The target is a putative adenylate kinase from the TACK group of archaea.

Target sequence: MGNINISGLIVVIGTPGSGKTRVAKLIAESLGCRYLNVGELSLEKGYVLGRDEERGSYIIDEERVREELSRIEDTIVVETISPYAIPQDKVSLVIVVRCRPSILLERLRERGYSKSKIRENLEYEAIDGPLFDAMQIADVDKIVEIDGCEGNDEEIYDALRGIKKGVGRFNWSQDFLSILEEI

Starting minibinder, the first reference: MPSSIIKFYVRVVPEPVKTEEDKEKAKKKIEEELKKEGLSDKNYEAQKQLFERMLDFELELYKKGFYN

Structure prediction before any mutation:
Amino acid sequence: MGNINISGLIVVIGTPGSGKTRVAKLIAESLGCRYLNVGELSLEKGYVLGRDEERGSYIIDEERVREELSRIEDTIVVETISPYAIPQDKVSLVIVVRCRPSILLERLRERGYSKSKIRENLEYEAIDGPLFDAMQIADVDKIVEIDGCEGNDEEIYDALRGIKKGVGRFNWSQDFLSILEEI
Amino acid sequence: MPSSIIKFYVRVVPEPVKTEEDKEKAKKKIEEELKKEGLSDKNYEAQKQLFERMLDFELELYKKGFYN
Repeated sequence: MGNINISGLIVVIGTPGSGKTRVAKLIAESLGCRYLNVGELSLEKGYVLGRDEERGSYIIDEERVREELSRIEDTIVVETISPYAIPQDKVSLVIVVRCRPSILLERLRERGYSKSKIRENLEYEAIDGPLFDAMQIADVDKIVEIDGCEGNDEEIYDALRGIKKGVGRFNWSQDFLSILEEI
Repeated sequence: MPSSIIKFYVRVVPEPVKTEEDKEKAKKKIEEELKKEGLSDKNYEAQKQLFERMLDFELELYKKGFYN
């Protein structure tokens, strides 16, 4: 089997609860390379500018993270919510992990998110936020969208083999409408 | 902090989309702003289609009374 030309950062982006962590770890395991989570790295290294008390989240020092990632010469898998922490010139592949809002709703409830935090994340998913963020750090020919909630792992392996299905594969408008009263 | 897509959208389309005319005006503003980004043809088309779906969705929400 031909080796896919993967050298540099493999970036995994997705809404919280989309399955992006499982996908990122599977990729790292499959390639035998390191896995990094930007949020975890930021907390471990103190790359934090403050807290968003309303959302209960940290404000990451994206410049410090970008500088650290820029020094890495190896191929690694980087999971992130924040596209601006990624050194764009090092990106080889972006995996965008999508998840149907009605499934994402249940996963976010299980995480104990507030109603407002849930609504924010579902809206982000429904308006293709993860795809838009990926397009801020890579050309679309480096971007692959996969279904992290209802898809199978073969989509992930296809992406690593360079099999590309284009972007804009997911339209969640009707699914989001179906759950709108619940959020 | 609002997501980057929301930041772009609110800056470029500050007024609600309530009619097809509003949608067409918003679409033109978005296209003009995207042209300033220096995007490849493929990236431009992908982002244009993304925002077109977002505009259709906002208008649908308004028409159904979910968005006020």

Nothing here was measured in the laboratory: the structures and the effects on binding were all computed by a structure prediction model.

**Mutant 1: M1K, Q47K, F66Y**

These mutations were made in the starting design. Binder M1, in the N-terminal loop, only grazed target residues D52, R55 and E120. Q47, on helix 3, packed against target M135, and F66, in the C-terminal loop, lay against target L177 and L180. The triple mutant's predicted binding to the target outperformed the reference, and it became the new reference. K47 still packed on M135, and K1 made only slight contact with D52 and R55. Y66 kept L180, gave up L177 and gained a hydrogen bond to target R119. Tyrosine probably suited this spot because it adds a polar group while keeping an aromatic ring, though the gain can't be assigned to F66Y alone.

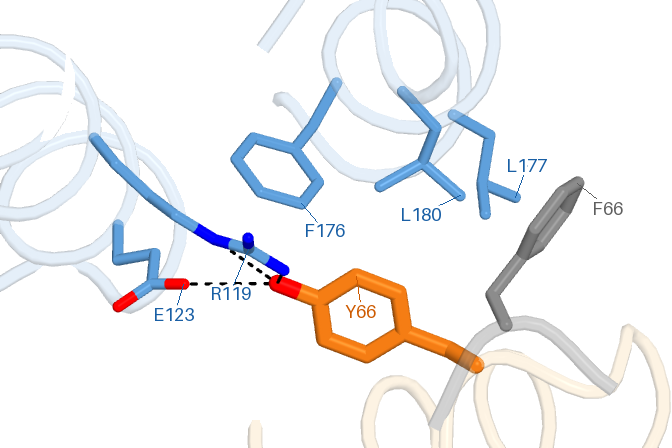
Close-up of F66Y, with target residues R119, E123, F176, L177 and L180; the old side chain is gray, the new one orange and the target blue. The close-ups each come from a single predicted structure, whose polar contacts are dashed; the text counts only contacts that most of the models share.

**Mutant 2: R53Y, L61T**

Both positions are on binder helix 3. In the reference, R53 formed a salt bridge with target D128, while L61 packed against target L177. With R53Y and L61T made together, binding was predicted to be far poorer, and the reference stayed as it was. The model did not settle on a placement for either new side chain, so there are no new contacts to interpret. The likely cost was the loss of a positive charge facing D128 and of a greasy side chain facing L177, but the pair does not show which mattered more.

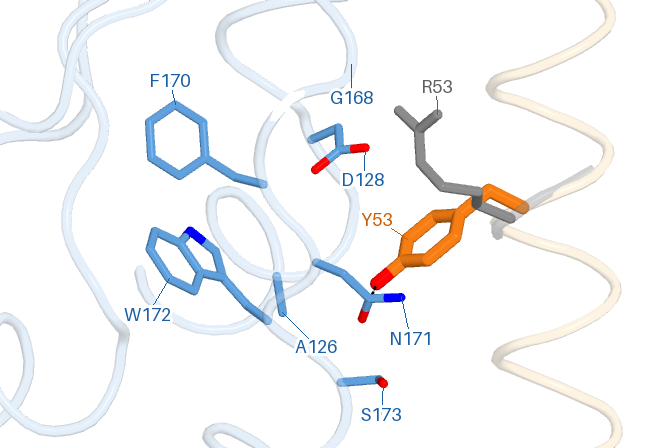
Close-up of R53Y, with target residues A126, D128, G168, F170, N171, W172 and S173.

**Mutant 3: K47N, L61Y, Y66E**

Binder K47 packed on target M135, L61 on target L177, and Y66 on target L180 with a hydrogen bond to R119. The predicted effect of this combination, judged against the reference, was a large reduction in binding, and none of it was carried forward. N47 made only light contact with F132 and M135. Y61 took over the hydrogen bond to R119 and packed on both L177 and L180, but E66 held no lasting contact. Binder S3 and S4 also lost their contacts with target Y124 and D133. Replacing an aromatic ring with a charged acid at 66 probably hurt, although Y61 recovered much of the lost contact, so the size of the drop is not fully explained.

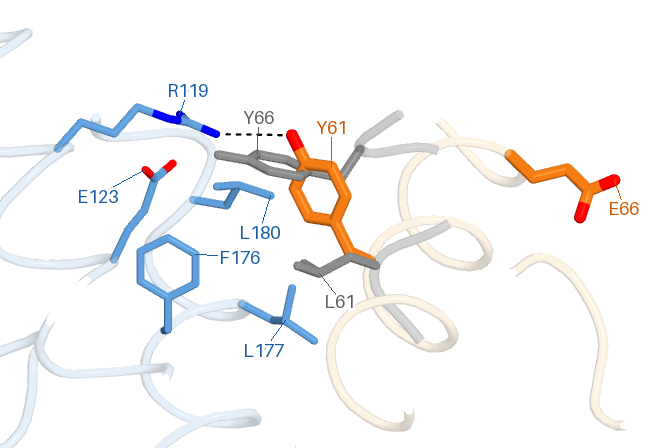
Close-up of L61Y and Y66E, with target residues R119, E123, F176, L177 and L180.

**Mutant 4: K1N, N43K**

K1 made only slight contact with target D52 and R55. N43, near the start of helix 3, was far more engaged: it packed on target D139, hydrogen-bonded to it, and also hydrogen-bonded to the backbone of V140. For binding to the target, this pair was predicted to be strongly detrimental, and the reference was kept. K43 turned to M135, packing on it and bonding to its backbone, while N1 touched nothing steadily. The longer, charged lysine probably could not replace asparagine's polar contacts with D139 and V140, even though neighboring binder residues A46 and K47 gained contacts with M135 and F132.

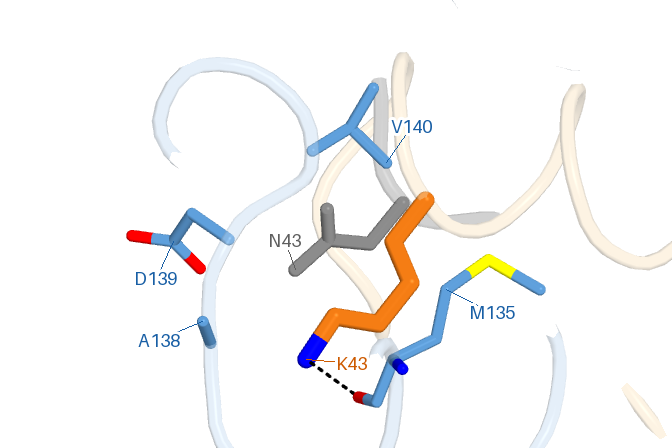
Close-up of N43K, with target residues M135, A138, D139 and V140.

**Mutant 5: K1I, L61M**

K1 was again a peripheral loop residue, and L61 packed on target L177 from helix 3. The K1I, L61M mutant's predicted binding underperformed the reference, which was retained. M61 moved its packing from L177 to L180, and I1 merely brushed R55. In the N-terminal loop, S3 no longer packed on Y124 and S4 lost its hydrogen bond to D133. Leucine and methionine are both hydrophobic, so polarity does not account for the result; the lost loop contacts may have contributed.

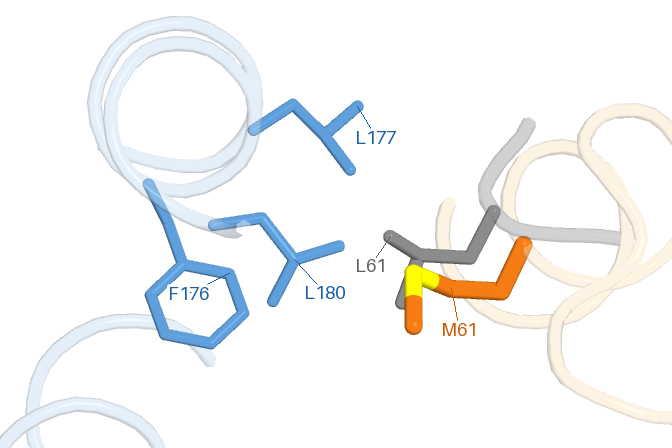
Close-up of L61M, with target residues F176, L177 and L180.

**Mutant 6: S4Y, I5M, E60Y**

Binder S4 packed on target Y84 and hydrogen-bonded to D133. I5, at the start of helix 1, packed on I127 and F132. E60, on helix 3, packed on L177 and hydrogen-bonded to Q174. With these mutations, binding was predicted to be comparable, and the reference was left unchanged. Y4 exchanged its old partners for F132 and Q136, while M5 kept both of I5's. Y60 lost the bond to Q174 and only skimmed L177. New hydrophobic contact at position 4 may have offset the polar contacts lost there and at 60.

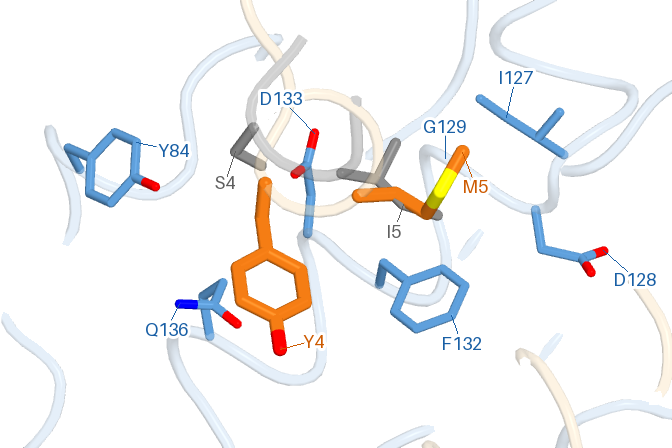
Close-up of S4Y and I5M, with target residues Y84, I127, D128, G129, F132, D133 and Q136.

**Mutant 7: F8Y, F51Y**

F8, on helix 1, only brushed target F132, whereas F51, on helix 3, packed firmly against it. The predicted effect of the pair, judged against the reference, was an improvement, and both mutations were carried forward. Y51 still packed on F132, and Y8 had no steady partner. Around them, binder Y9 and M54 gained packing on F132 and I5 moved from F132 to Y124, while the S3 and S4 contacts with Y124 and D133 disappeared. Tyrosine at 51 kept the aromatic contact, but these exchanges do not clearly explain the gain.

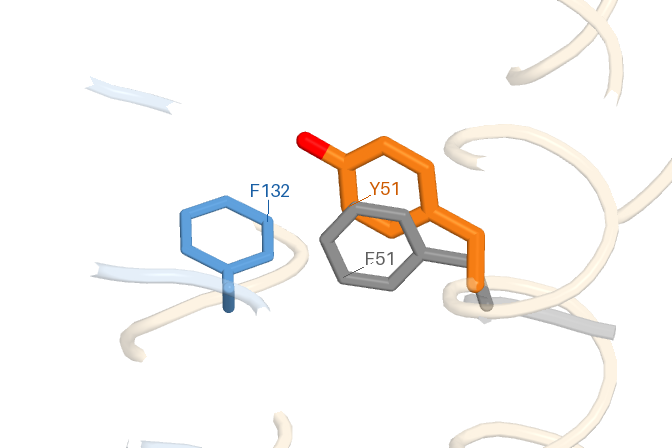
Close-up of F51Y, with target residue F132.

**Mutant 8: Y8F, R53N**

Y8F undid one of the mutations just adopted, at a position without a steady target contact. R53 was now deeply engaged: it formed a salt bridge with target D128, hydrogen-bonded to the backbones of G168 and F170, and packed on N171. For binding to the target, the double mutant was predicted to be strongly detrimental, and the reference stood. F8 remained without a partner, and N53 barely reached D128 and N171. Asparagine is shorter and uncharged, which probably explains the lost salt bridge, though the reversal at 8 was not tested separately.

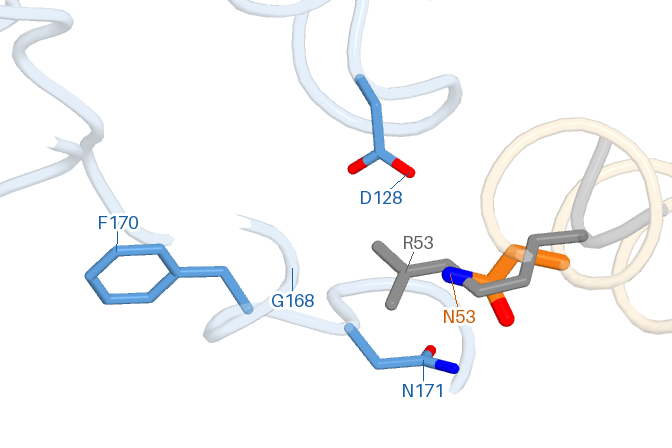
Close-up of R53N, with target residues D128, G168, F170 and N171.

**Mutant 9: K47L, R53M, F57L**

All three residues lie on helix 3. K47 packed on target M135, R53 held D128 and the G168–F170 loop, and F57 packed on A126, I127, S173 and F176. This mutant's predicted binding fell far below the reference, which was kept. None of the new side chains was placed with confidence. The mutations removed two positive charges and an aromatic ring, a plausible reason for the drop, but their separate shares are unknown.

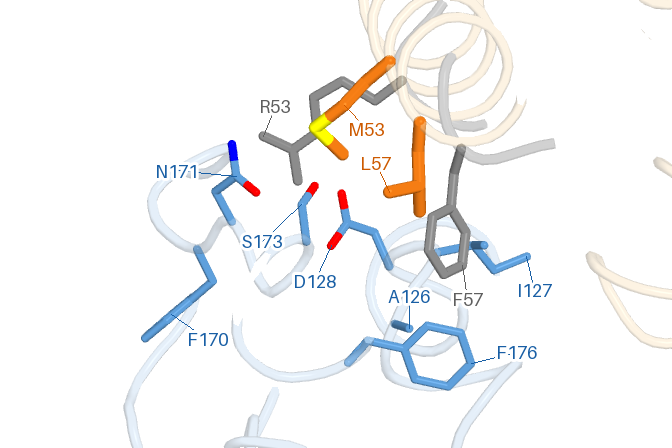
Close-up of F57L and R53M, with target residues A126, I127, D128, F170, N171, S173 and F176.

**Mutant 10: Y9H, K42F, M54F**

Y9, on helix 1, packed on target I127 and F132 and hydrogen-bonded to D133. K42, at the start of helix 3, packed on V140 and formed a salt bridge with D141. M54, further along that helix, packed on I127 and F132. With these mutations, binding was predicted to be poorer, and the reference did not change. H9 kept only F132, F42 kept only V140, and F54 kept only I127. Phenylalanine cannot form a salt bridge with D141, which may be part of the cost, alongside the contacts lost at 9 and 54.

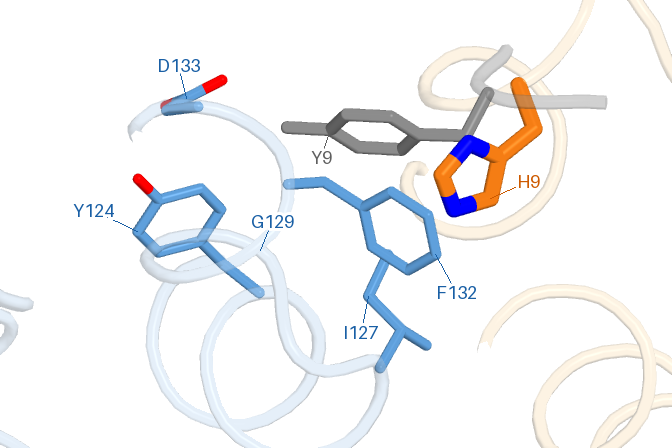
Close-up of Y9H, with target residues Y124, I127, G129, F132 and D133.

**Mutant 11: A46V, E60Q**

A46, on helix 3, sat close to target M135, V140 and V167 but hardly touched them. E60, further along the helix, had only slight contact with L177. The predicted effect on binding, judged against the reference, was an improvement, and both mutations were carried forward. V46 packed on all three of those hydrophobic neighbors, and Q60 packed on L177 and hydrogen-bonded to Q174. The larger aliphatic side chain at 46 probably filled space that alanine left open; Q60 may have helped too, and the two were not separated.

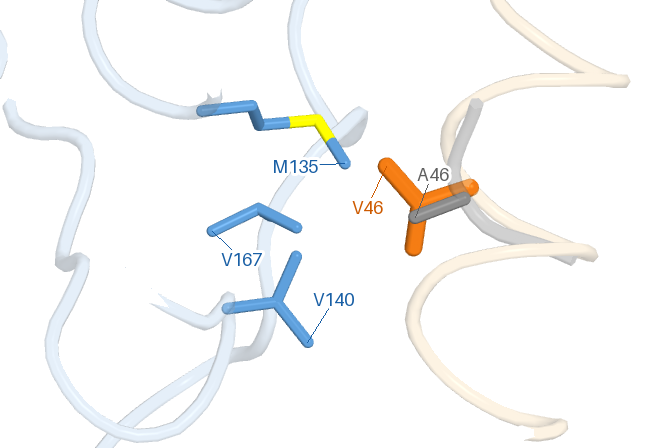
Close-up of A46V, with target residues M135, V140 and V167.

**Mutant 12: A26G, R53D**

A26, on helix 2, made no steady contact with the target. R53 still held D128, the backbones of G168 and F170, and N171. For binding to the target, the pair was predicted to be neutral, and the reference was retained. G26 also touched nothing, while D53 placed a negative charge near the negative D128. Charge alone would suggest a penalty, so the contacts do not explain this result.

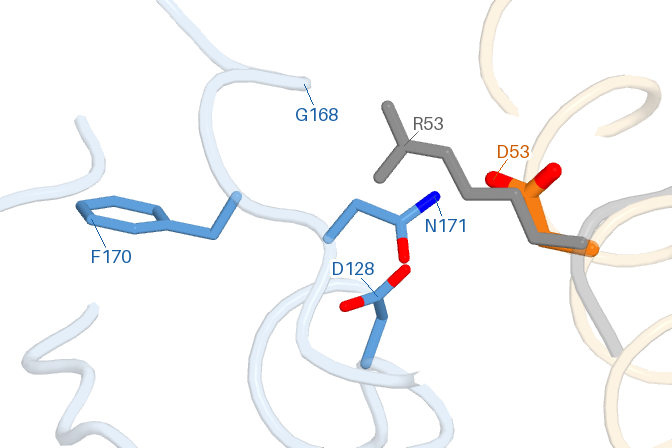
Close-up of R53D, with target residues D128, G168, F170 and N171.

**Mutant 13: K42Y, Q49I**

K42 packed on target V140, and Q49, also on helix 3, just touched G168. The K42Y, Q49I mutant's predicted binding underperformed the reference, which stayed in place. Y42 still packed on V140, but I49 had no steady contact. Elsewhere, I5 lost Y124, I6 lost I127 and K47 lost F132. Those scattered losses may matter more than the contact at 42, which was preserved.

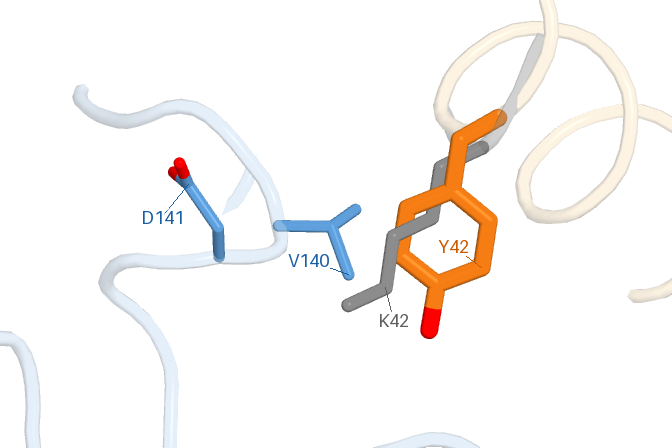
Close-up of K42Y, with target residues V140 and D141.

**Mutant 14: K42F, R53E**

K42 again packed on V140, and R53 held D128 and the loop beside it. With both mutations made, binding was predicted to be poorer, and the reference was kept. F42 still packed on V140, while E53 sat close to D128. Two like charges there probably repel, but R53D had set up the same clash without a predicted loss, so charge cannot be the whole account.

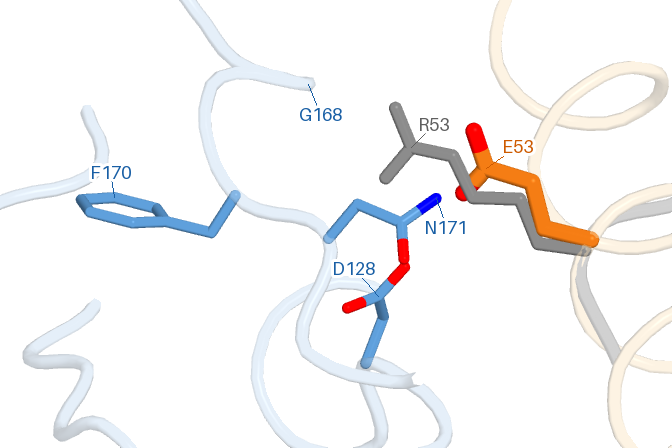
Close-up of R53E, with target residues D128, G168, F170 and N171.

**Mutant 15: R53K, Y66P**

R53 had the same partners as before. Y66 hydrogen-bonded to target R119 and E123 and packed on both, as well as on F176 and L180. The predicted effect of this pair, judged against the reference, was a reduction, and neither mutation was adopted. K53 kept the salt bridge with D128 and the bond to the backbone of F170, but lost G168 and N171. P66 had no lasting contact. Since lysine preserved the charge, the loss of tyrosine's ring and polar group is the more likely main cost.

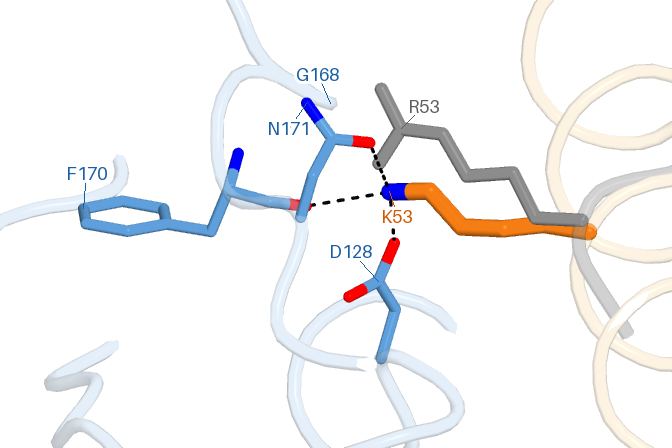
Close-up of R53K, with target residues D128, G168, F170 and N171.

**Mutant 16: Y9A, R53H, Y66I**

Y9 packed on I127 and F132 and bonded to D133, while R53 and Y66 had the partners just described. For binding to the target, this combination was predicted to be strongly detrimental, and the reference remained the best design. A9 touched nothing steadily. H53 bonded to D128 and S173 and packed on I127, and I66 kept only L180. Small or purely aliphatic replacements for the two tyrosines probably gave up both aromatic and polar contact.

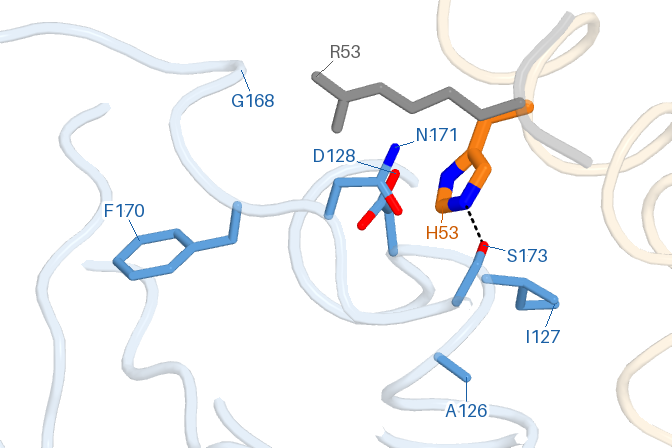
Close-up of R53H, with target residues A126, I127, D128, G168, F170, N171 and S173.

**What this target wants**

The best design overall was the reference set by A46V and E60Q, which also carried M1K, F8Y, Q47K, F51Y and F66Y. Its binding was predicted to be far better than that of the starting design.

Final sequence: KPSSIIKYYVRVVPEPVKTEEDKEKAKKKIEEELKKEGLSDKNYEVKKQLYERMLDFELQLYKKGYYN

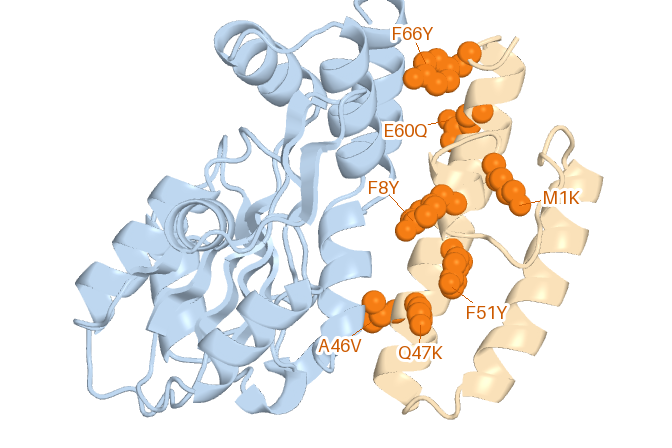
The whole final complex, with the target in pale blue, the binder in pale orange and the side chains that differ from the start as orange spheres.

The predictions favor a binder whose helix 3 lies along the target's hydrophobic surface, with polar contacts around it. At 66, they favor tyrosine, which reaches R119, E123, F176 and L180; mutants with glutamate, proline or isoleucine there all fared worse, though always with other changes. At 9, tyrosine serves I127, F132 and D133, and neither histidine nor alanine kept all of those contacts.

Along helix 3, aromatic residues at 51 and 57 suit F132 and the I127–F176 region, and valine at 46 suits M135, V140 and V167. Leucine at 61 is the safer choice, since threonine, tyrosine and methionine all appeared in weaker mutants. Asparagine at 43 and lysine at 42 also look worth keeping: N43K and the aromatic replacements at 42 came only in mutants predicted to be worse. Glutamine at 60 can pair with Q174, although E60Y was part of a neutral mutant.

Arginine at 53 makes the richest polar contacts, with D128 and the G168–F170 backbone, and most replacements accompanied a loss. R53D did not, so how much the position matters remains open. The N-terminal residue made little contact, and its role is unresolved. The main things to avoid are losing the tyrosines at 9 and 66 and disturbing several helix 3 contacts at once.